A phenylalanine on a β-strand, with two tyrosines nearby, marks the binding site on the target, a lipocalin-like domain-containing protein from Bacteroidota. The binder is a 112-residue nanobody, numbered sequentially along its chain rather than by an antibody scheme. All structures and outcomes here are computed predictions, untested by experiment.

Target sequence: MEVYQNLLEGIQGKWNCTKAINQYSDQSLNIEFSLLISENLISRSGQGDQYWPSISNFELVGSIKDGYFYREDGCFLQVKSLTENQMVIELSHKSSEGQLIINNFTFTRDRE

Starting nanobody: EVQLVESGGGLVQAGGSLRLSCVASGINIENHIMAWYRQPPGNERDWVATIYDVIRPYADSVKGRFTVSRDNAKNTLYLQMNSLEPEDTATYYCWDKDNKIWGQGTLVTVSS

Modelled complex:
Amino acid sequence: MEVYQNLLEGIQGKWNCTKAINQYSDQSLNIEFSLLISENLISRSGQGDQYWPSISNFELVGSIKDGYFYREDGCFLQVKSLTENQMVIELSHKSSEGQLIINNFTFTRDRE
Amino acid sequence: EVQLVESGGGLVQAGGSLRLSCVASGINIENHIMAWYRQPPGNERDWVATIYDVIRPYADSVKGRFTVSRDNAKNTLYLQMNSLEPEDTATYYCWDKDNKIWGQGTLVTVSS
């Protein structure tokens, strides 16, 4: 049985990043941070300013089942997997040189 | 005065291909977030694909079969649809998120 009615409910709360890697190179980004997702707002505590703004809005793109969100700074997020305690997000953005950058972030839910 | 006009729809056999065009007038769409949606008969509009520079997410139902692109010189958005299935039958609309305008739609009918 699904734990959540939809993906939007499931991603709410505080999440600690446990793994952050570039999709193509598999190299670790070596950053430590947390996200707080509240309604349509994502805020970051810790490192990783070049990937996650200190605060930003996001909105659903397309079907909730596809798990895509537009972040207002021009990045796209896909929730690749979500369980009660783990979330994997694929972040797509453009480098300053105009190249597509894709990084994968694994999070564990922070209950406190 | 701002207008999006789709074309290229028609009747095609399952397994076939079509390329849809969306010509913009009154605006330059080069830096816009543009999208394709489709509305199956008797249903709501469903998201198909988005294009924002190098970032081009697709709905799961069309991944690997559809490709979105843009020709800035012609101020035109394209949707290349391959391996068409009867479930792809719909009116296809282009959408300019920045200006919040829709095109008139072009009908695609995929027969078995």

The phenylalanine is target F76, and the tyrosines are Y68 and Y70. In the starting model, the binder's CDR2 covers F76 and reaches K94 and L100, while CDR1 meets Y70 and CDR3 meets E59. Binder framework residues W47, D60 and K63 engage the target between V61 and Y68. Each step makes swaps in the baseline, the best design up to that point, and is compared with it.

## Step 1: I33M, T50Y, V54I

Binder I33 in CDR1 rests on target Y70, while in CDR2, T50 meets F76 and V54 meets K94 and L100. The calculation disfavors the three swaps, and the variant cannot be placed reliably. A tyrosine at 50 may crowd the interface, but its effect is not isolated.

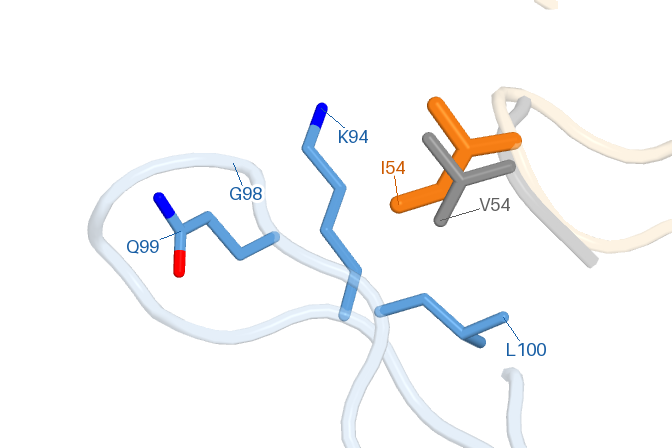
V54I beside target K94, G98, Q99 and L100, with the old side chain gray, the new one orange and the target blue. Each close-up shows one of several predicted models, with close polar atoms joined by dashes; the text counts only contacts that most of the models share.

## Step 2: T50P, Y52P

Both CDR2 residues touch target F76, and Y52 also covers G74. The predicted effect is negative, with no dependable binding mode. Proline lacks a backbone NH and restricts the chain, so two of them could distort CDR2.

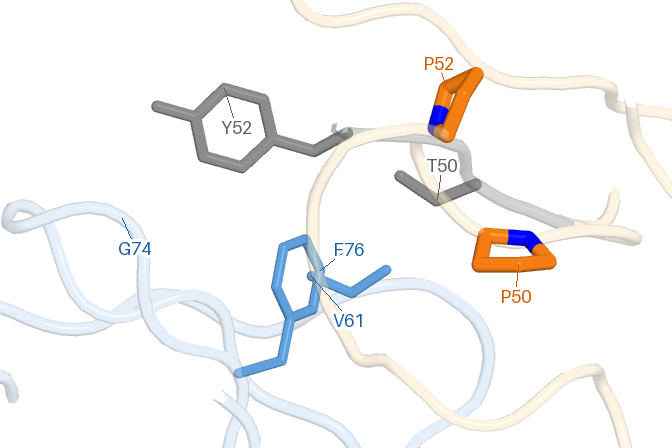
T50P and Y52P, overlaid on the earlier pose, near target V61, G74 and F76.

## Step 3: I33Y, Y52K, I55F

Binder I33 contacts target Y70, Y52 contacts G74 and F76, and I55 lies against F76, S92 and H93. The modelled interaction gets much stronger, and this variant becomes the baseline.

Y33 now spans Y70 and F76. K52 keeps F76 but gives up G74, and F55 adds L100 to the isoleucine's partners. The phenyl ring probably fills the surface between F76 and L100 more completely, though the credit belongs to the three swaps together.

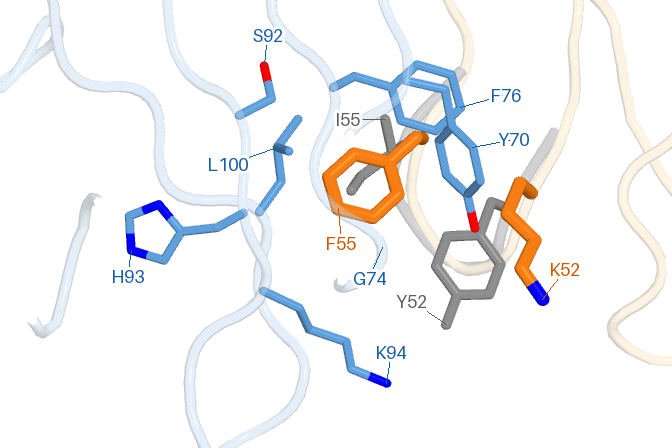
I55F and Y52K among target Y70, G74, F76, S92, H93 and L100.

## Step 4: V54M, F55W, A59R

In CDR2, V54 touches target K94 and L100, F55 bridges F76 and L100, and A59 only grazes D66. This combination is expected to reduce affinity sharply.

W55 moves toward V61 and Y68, retaining only F76, and M54 trades L100 for G98. R59 sits near the like-charged target K65. Binder Y33 and T50 lose F76, and D53 no longer rests against K94, suggesting that the indole fits poorly and displaces the loop.

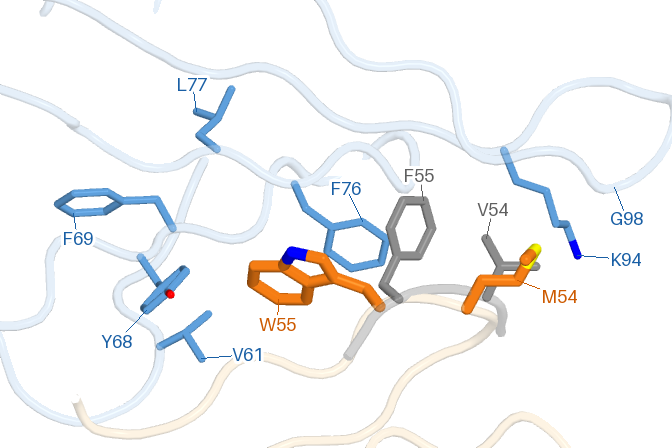
F55W and V54M with target V61, Y68, F76, K94 and G98.

## Step 5: Y33F, T50V, P57S

All three binder residues touch target F76, with Y33 also reaching Y70 and P57 reaching Y68. The predicted effect is strongly negative. The swaps remove two hydroxyls and make position 57 polar, but without a trustworthy complex the cause remains open.

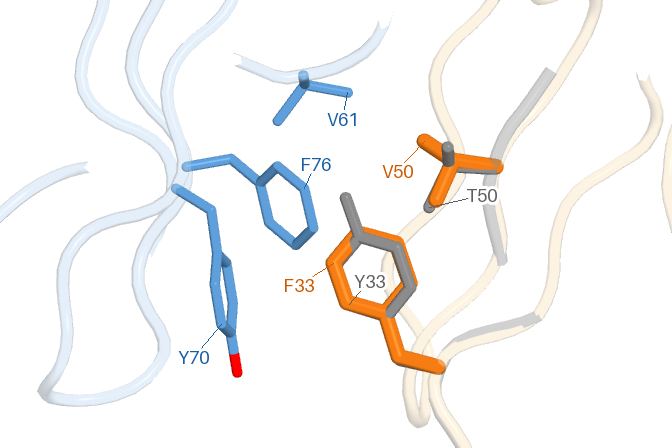
Y33F and T50V, superposed on the earlier pose, beside target V61, Y70 and F76.

## Step 6: T50L, D53Y, F55V

Binder T50 and F55 flank target F76, and D53 forms a salt bridge with K94. The calculation heavily disfavors the variant and finds no convincing placement. Losing both the charge pair and the ring at 55 plausibly leaves CDR2 poorly anchored.

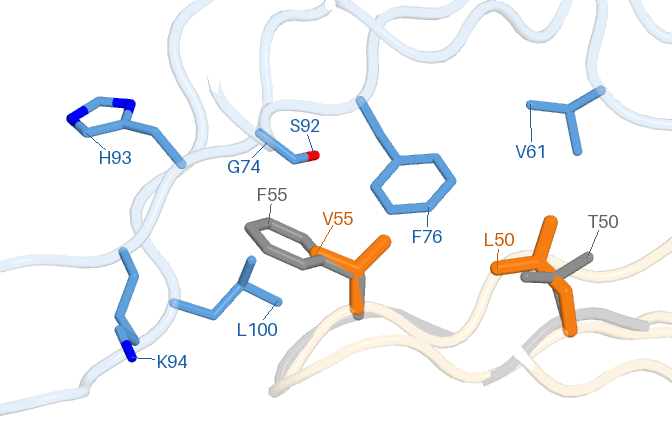
F55V and T50L, overlaid on the earlier pose, near target F76, S92, H93 and L100.

## Step 7: K52I, F55L, A59Y

Binder K52 leans on target F76, F55 covers the patch from F76 to L100, and A59 brushes D66. The modelled interaction gets far weaker, and the orientation becomes uncertain. Leucine may be a poor substitute for the flat ring, although either accompanying swap could contribute.

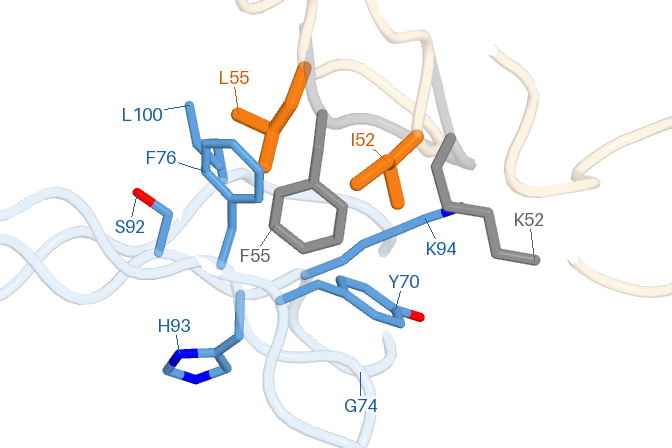
F55L and K52I with target Y70, F76, S92, H93 and L100.

## Step 8: V54T, F55W

These CDR2 neighbors share target L100, with V54 also touching K94 and F55 touching F76, S92 and H93. A large loss of affinity is expected, and no binding mode is well supported. Threonine puts a hydroxyl into a nonpolar contact, and tryptophan may again be too bulky.

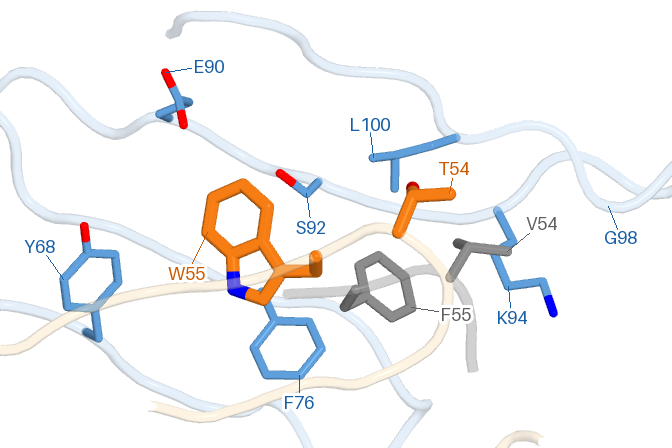
F55W and V54T near target Y68, F76, S92, K94 and L100.

## Step 9: D53P, Y58P, K97P

Binder D53 pairs with target K94, and K97 in CDR3 pairs with E59, while Y58 in CDR2 skims Y68. The calculation strongly disfavors these swaps, leaving the complex unresolved. The prolines remove both salt bridges and probably strain the backbone too.

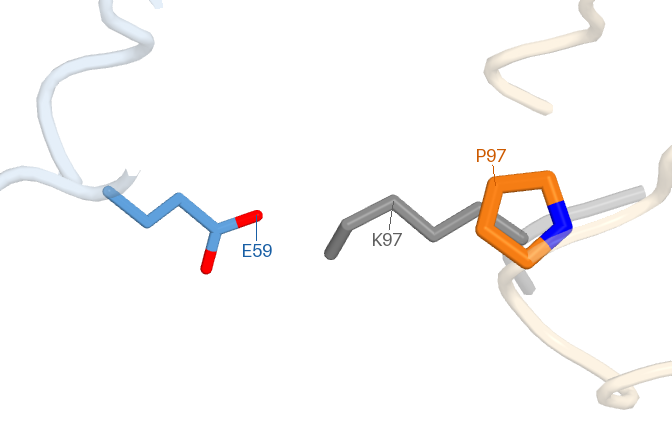
K97P, superposed on the earlier pose, opposite target E59.

## Step 10: N28I, H32R, D98N

Binder N28 and H32 in CDR1 and D98 in CDR3 have no consistent partner on the target. The predicted effect is about neutral, and the baseline stays. The new side chains also remain out of contact, which likely explains the tolerance.

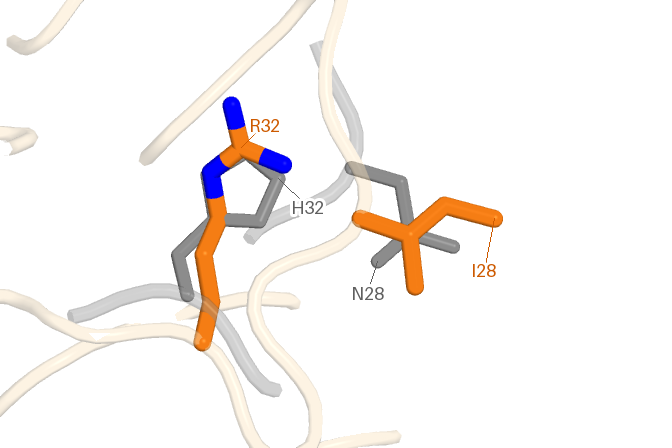
N28I and H32R, with no target residue near enough to draw.

## Step 11: Y33W, D53P, P57V

Binder Y33 touches target Y70 and F76, D53 pairs with K94, and P57 rests on Y68 and F76. The modelled interaction becomes much weaker.

W33 keeps Y70 but exchanges F76 for E59 and V61, while V57 keeps the proline's partners. Nearby, T50 shifts from F76 to V61, V54 loses L100, K52 gains Y70 and W47 gains S63. P53 makes no lasting contact, so the missing salt bridge is one plausible cause, and the bulk of W33 is another.

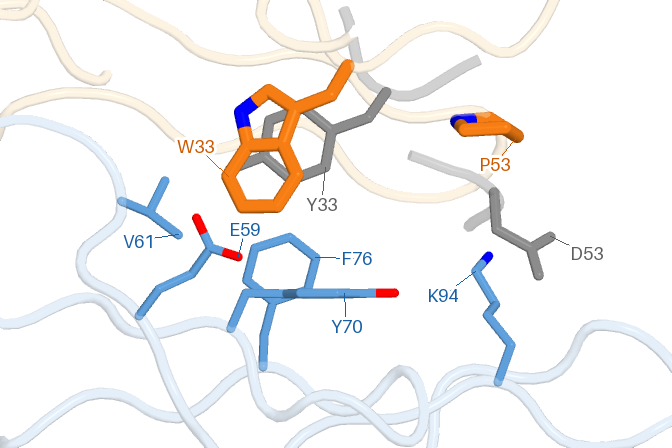
Y33W and D53P with target E59, V61, Y70, F76 and K94.

## Step 12: D53E, Y58F

Binder D53 is the partner of target K94, and Y58 lightly touches Y68. Expected affinity is essentially unchanged, and neither swap is kept. E53 preserves the salt bridge and F58 stays peripheral, suggesting that charge matters more than length at 53.

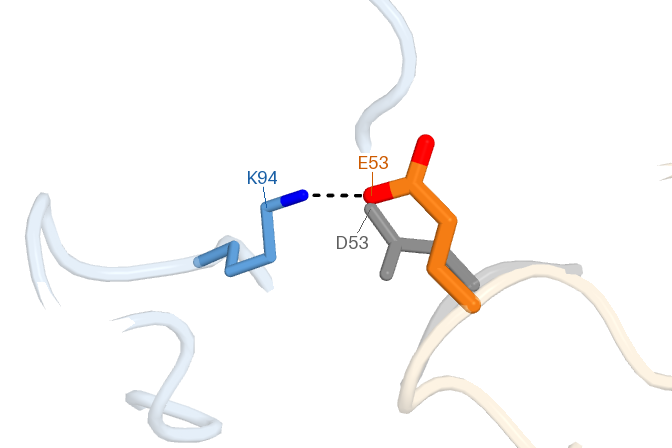
D53E facing target K94.

## Step 13: Y33M, Y58D

Binder Y33 spans target Y70 and F76, whereas Y58 is only marginally in contact with Y68. The calculation favors this pair, and both swaps enter the baseline.

M33 keeps only Y70, and D58 grazes D66 and Y68. K52 gains Y70 and T50 moves from F76 to V61, while W47 loses V61 and V54 loses L100. These contacts do not readily explain the gain, though flexible methionine may let its neighbors settle. Y33 was evidently not essential, and M33 also appeared in the disfavored step 1, so context matters.

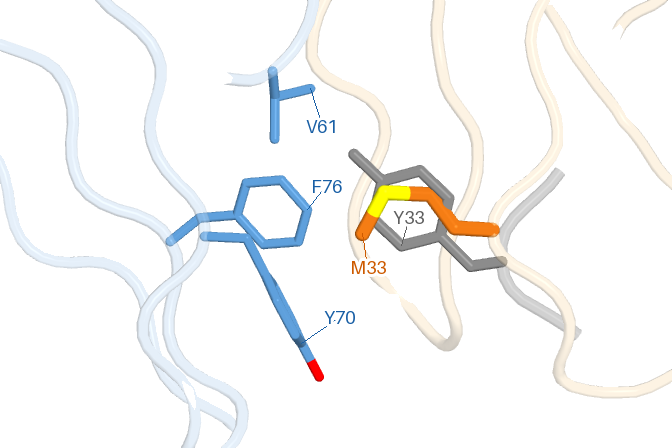
Y33M beside target V61, Y70 and F76.

## Step 14: V54I, P57V, K97R

Binder V54 now touches only target K94, P57 lies on Y68 and F76, and K97 pairs with E59. The swaps are expected to enhance affinity, and all three are carried forward.

I54 regains L100, V57 retains both aromatic partners, and F55 picks up K94. R97 keeps the salt bridge, lies against E59 and hydrogen-bonds to the backbone of L60. Isoleucine's extra carbon and arginine's reach and additional donors probably both help. I54 and V57 each appeared earlier in disfavored sets, whose other swaps may have masked them.

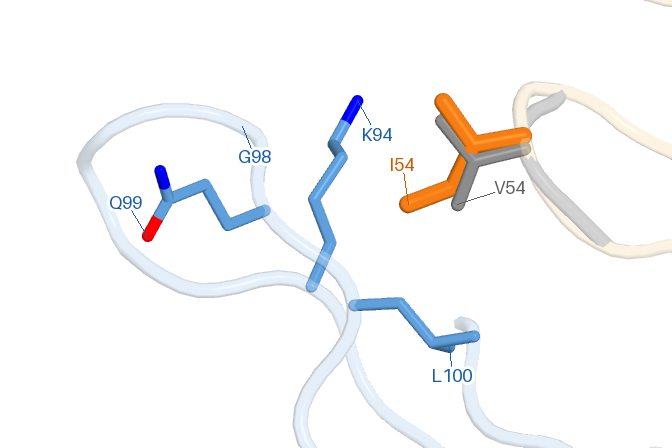
V54I next to target K94, G98, Q99 and L100.

## Step 15: K52Y, I54Q, F55L

Binder K52 contacts target Y70 and F76, I54 contacts K94 and L100, and F55 touches F76, S92, H93, K94 and L100. The predicted effect is negative and large.

Y52 keeps the lysine's partners, but Q54 only brushes K94 and G98, and L55 holds F76 alone. R97 also loses its hydrogen bond to L60. The likely cost is the loss of nonpolar cover around L100.

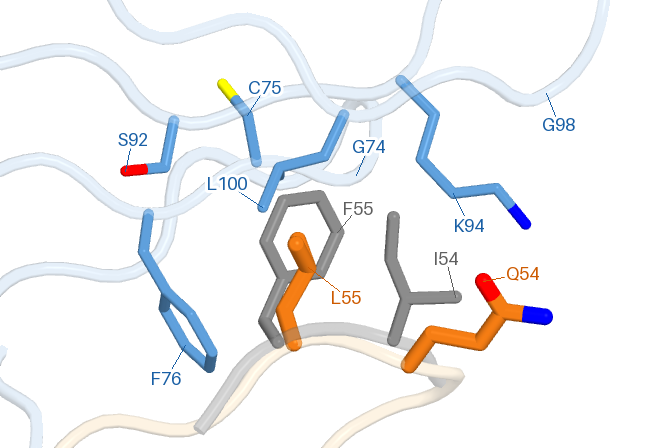
F55L and I54Q near target F76, S92, K94, G98 and L100.

## Step 16: K52V, F55V, R97N

Binder K52 lies across target Y70 and F76, F55 fills the adjoining patch, and R97 engages E59 and L60. The calculation disfavors the change by a wide margin.

V52 keeps both partners and W47 regains V61, but V55 loses S92 and K94, and N97 hardly reaches E59. A short, neutral amide cannot form the salt bridge, which probably compounds the reduced coverage at 55.

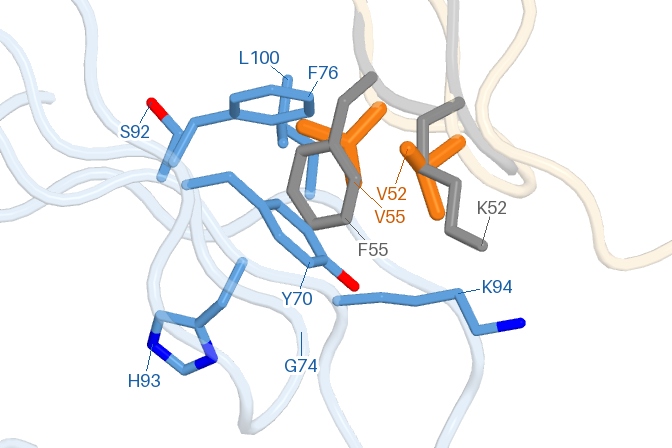
F55V and K52V among target Y70, F76, S92, H93, K94 and L100.

## Step 17: I54M, A59V

Binder I54 rests on target K94 and L100, and A59 sits at the fringe of D66. The modelled interaction weakens greatly.

Both new residues keep those contacts, yet F55 loses K94 and framework D60 loses its backbone hydrogen bond to D66. Either swap may nudge the binder out of position, but the contact changes are modest for so large an effect.

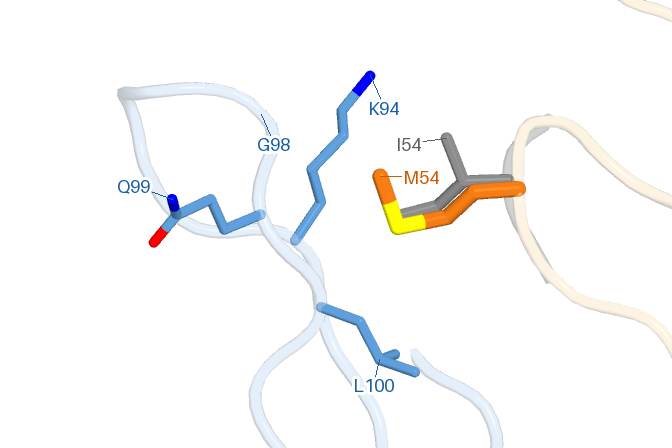
I54M beside target K94, G98, Q99 and L100.

## Step 18: M33W, I54V, R97K

Binder M33 touches target Y70, I54 touches K94 and L100, and R97 holds E59 and the L60 backbone. Affinity is expected to fall steeply.

W33 spreads onto E59 and V61, as in step 11. V54 loses L100, F55 loses K94, and K97 retains only the salt bridge. The contacts gained in step 14 are thus undone, and the larger ring apparently does not compensate.

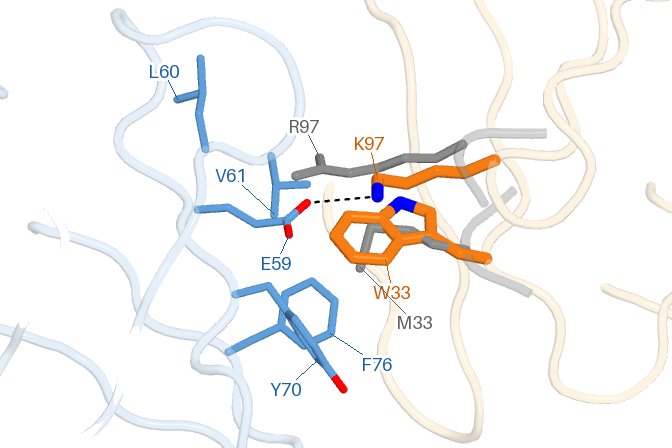
M33W and R97K with target E59, L60, V61, Y70 and F76.

## Step 19: M33I, R97K

Binder M33 sits against target Y70, and R97 bonds to both E59 and L60. Restoring the starting residues has a strongly negative predicted effect.

I33 still meets Y70, and K97 still lies against E59 and pairs with it, but the hydrogen bond to L60 is gone. This points to arginine's value, although the branched isoleucine could share responsibility.

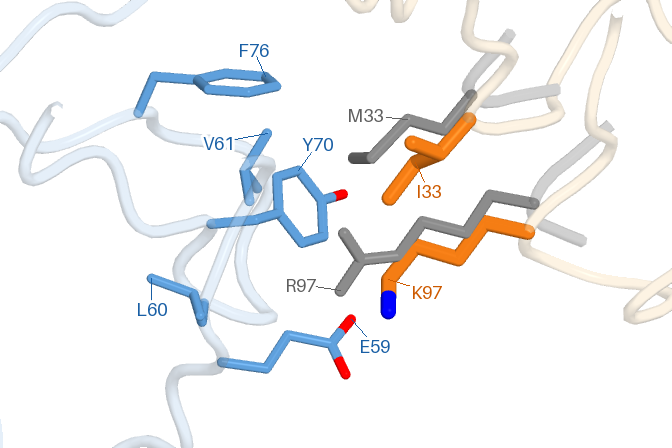
R97K and M33I near target E59, L60, V61, Y70 and F76.

## The final design

The best design comes from step 14 and carries I33M, Y52K, V54I, I55F, P57V, Y58D and K97R. The calculation favors it greatly over the start and predicts its interface with confidence.

Final nanobody: EVQLVESGGGLVQAGGSLRLSCVASGINIENHMMAWYRQPPGNERDWVATIKDIFRVDADSVKGRFTVSRDNAKNTLYLQMNSLEPEDTATYYCWDRDNKIWGQGTLVTVSS

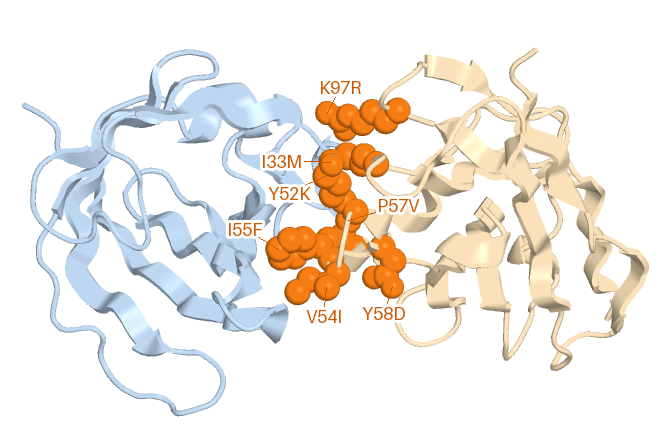
The final complex, with the target pale blue, the binder pale orange and the side chains that differ from the start as orange spheres.

## What the target wants

The predictions favor close nonpolar cover of target F76 and L100. Phenylalanine at binder position 55 spans that patch, supported by isoleucine at 54 against K94 and L100 and valine at 57 against Y68 and F76. Flexible methionine at 33 and lysine at 52 cover Y70.

Two charge pairs flank this core. The models favor an acid at binder 53, either aspartate or glutamate, for target K94, and arginine at 97 for E59 and the L60 backbone. Framework W47, D60 and K63, never varied, hold the region around target D66 and Y68. Binder positions 28, 32 and 98 appear tolerant.

The predictions argue against tryptophan at 33 or 55, leucine or valine replacing F55, polar residues or methionine at 54, and new prolines in the contact loops. Every variant replacing T50 or A59 is also disfavored. Because swaps were always made in groups, these preferences are inferences from combinations rather than single-residue effects.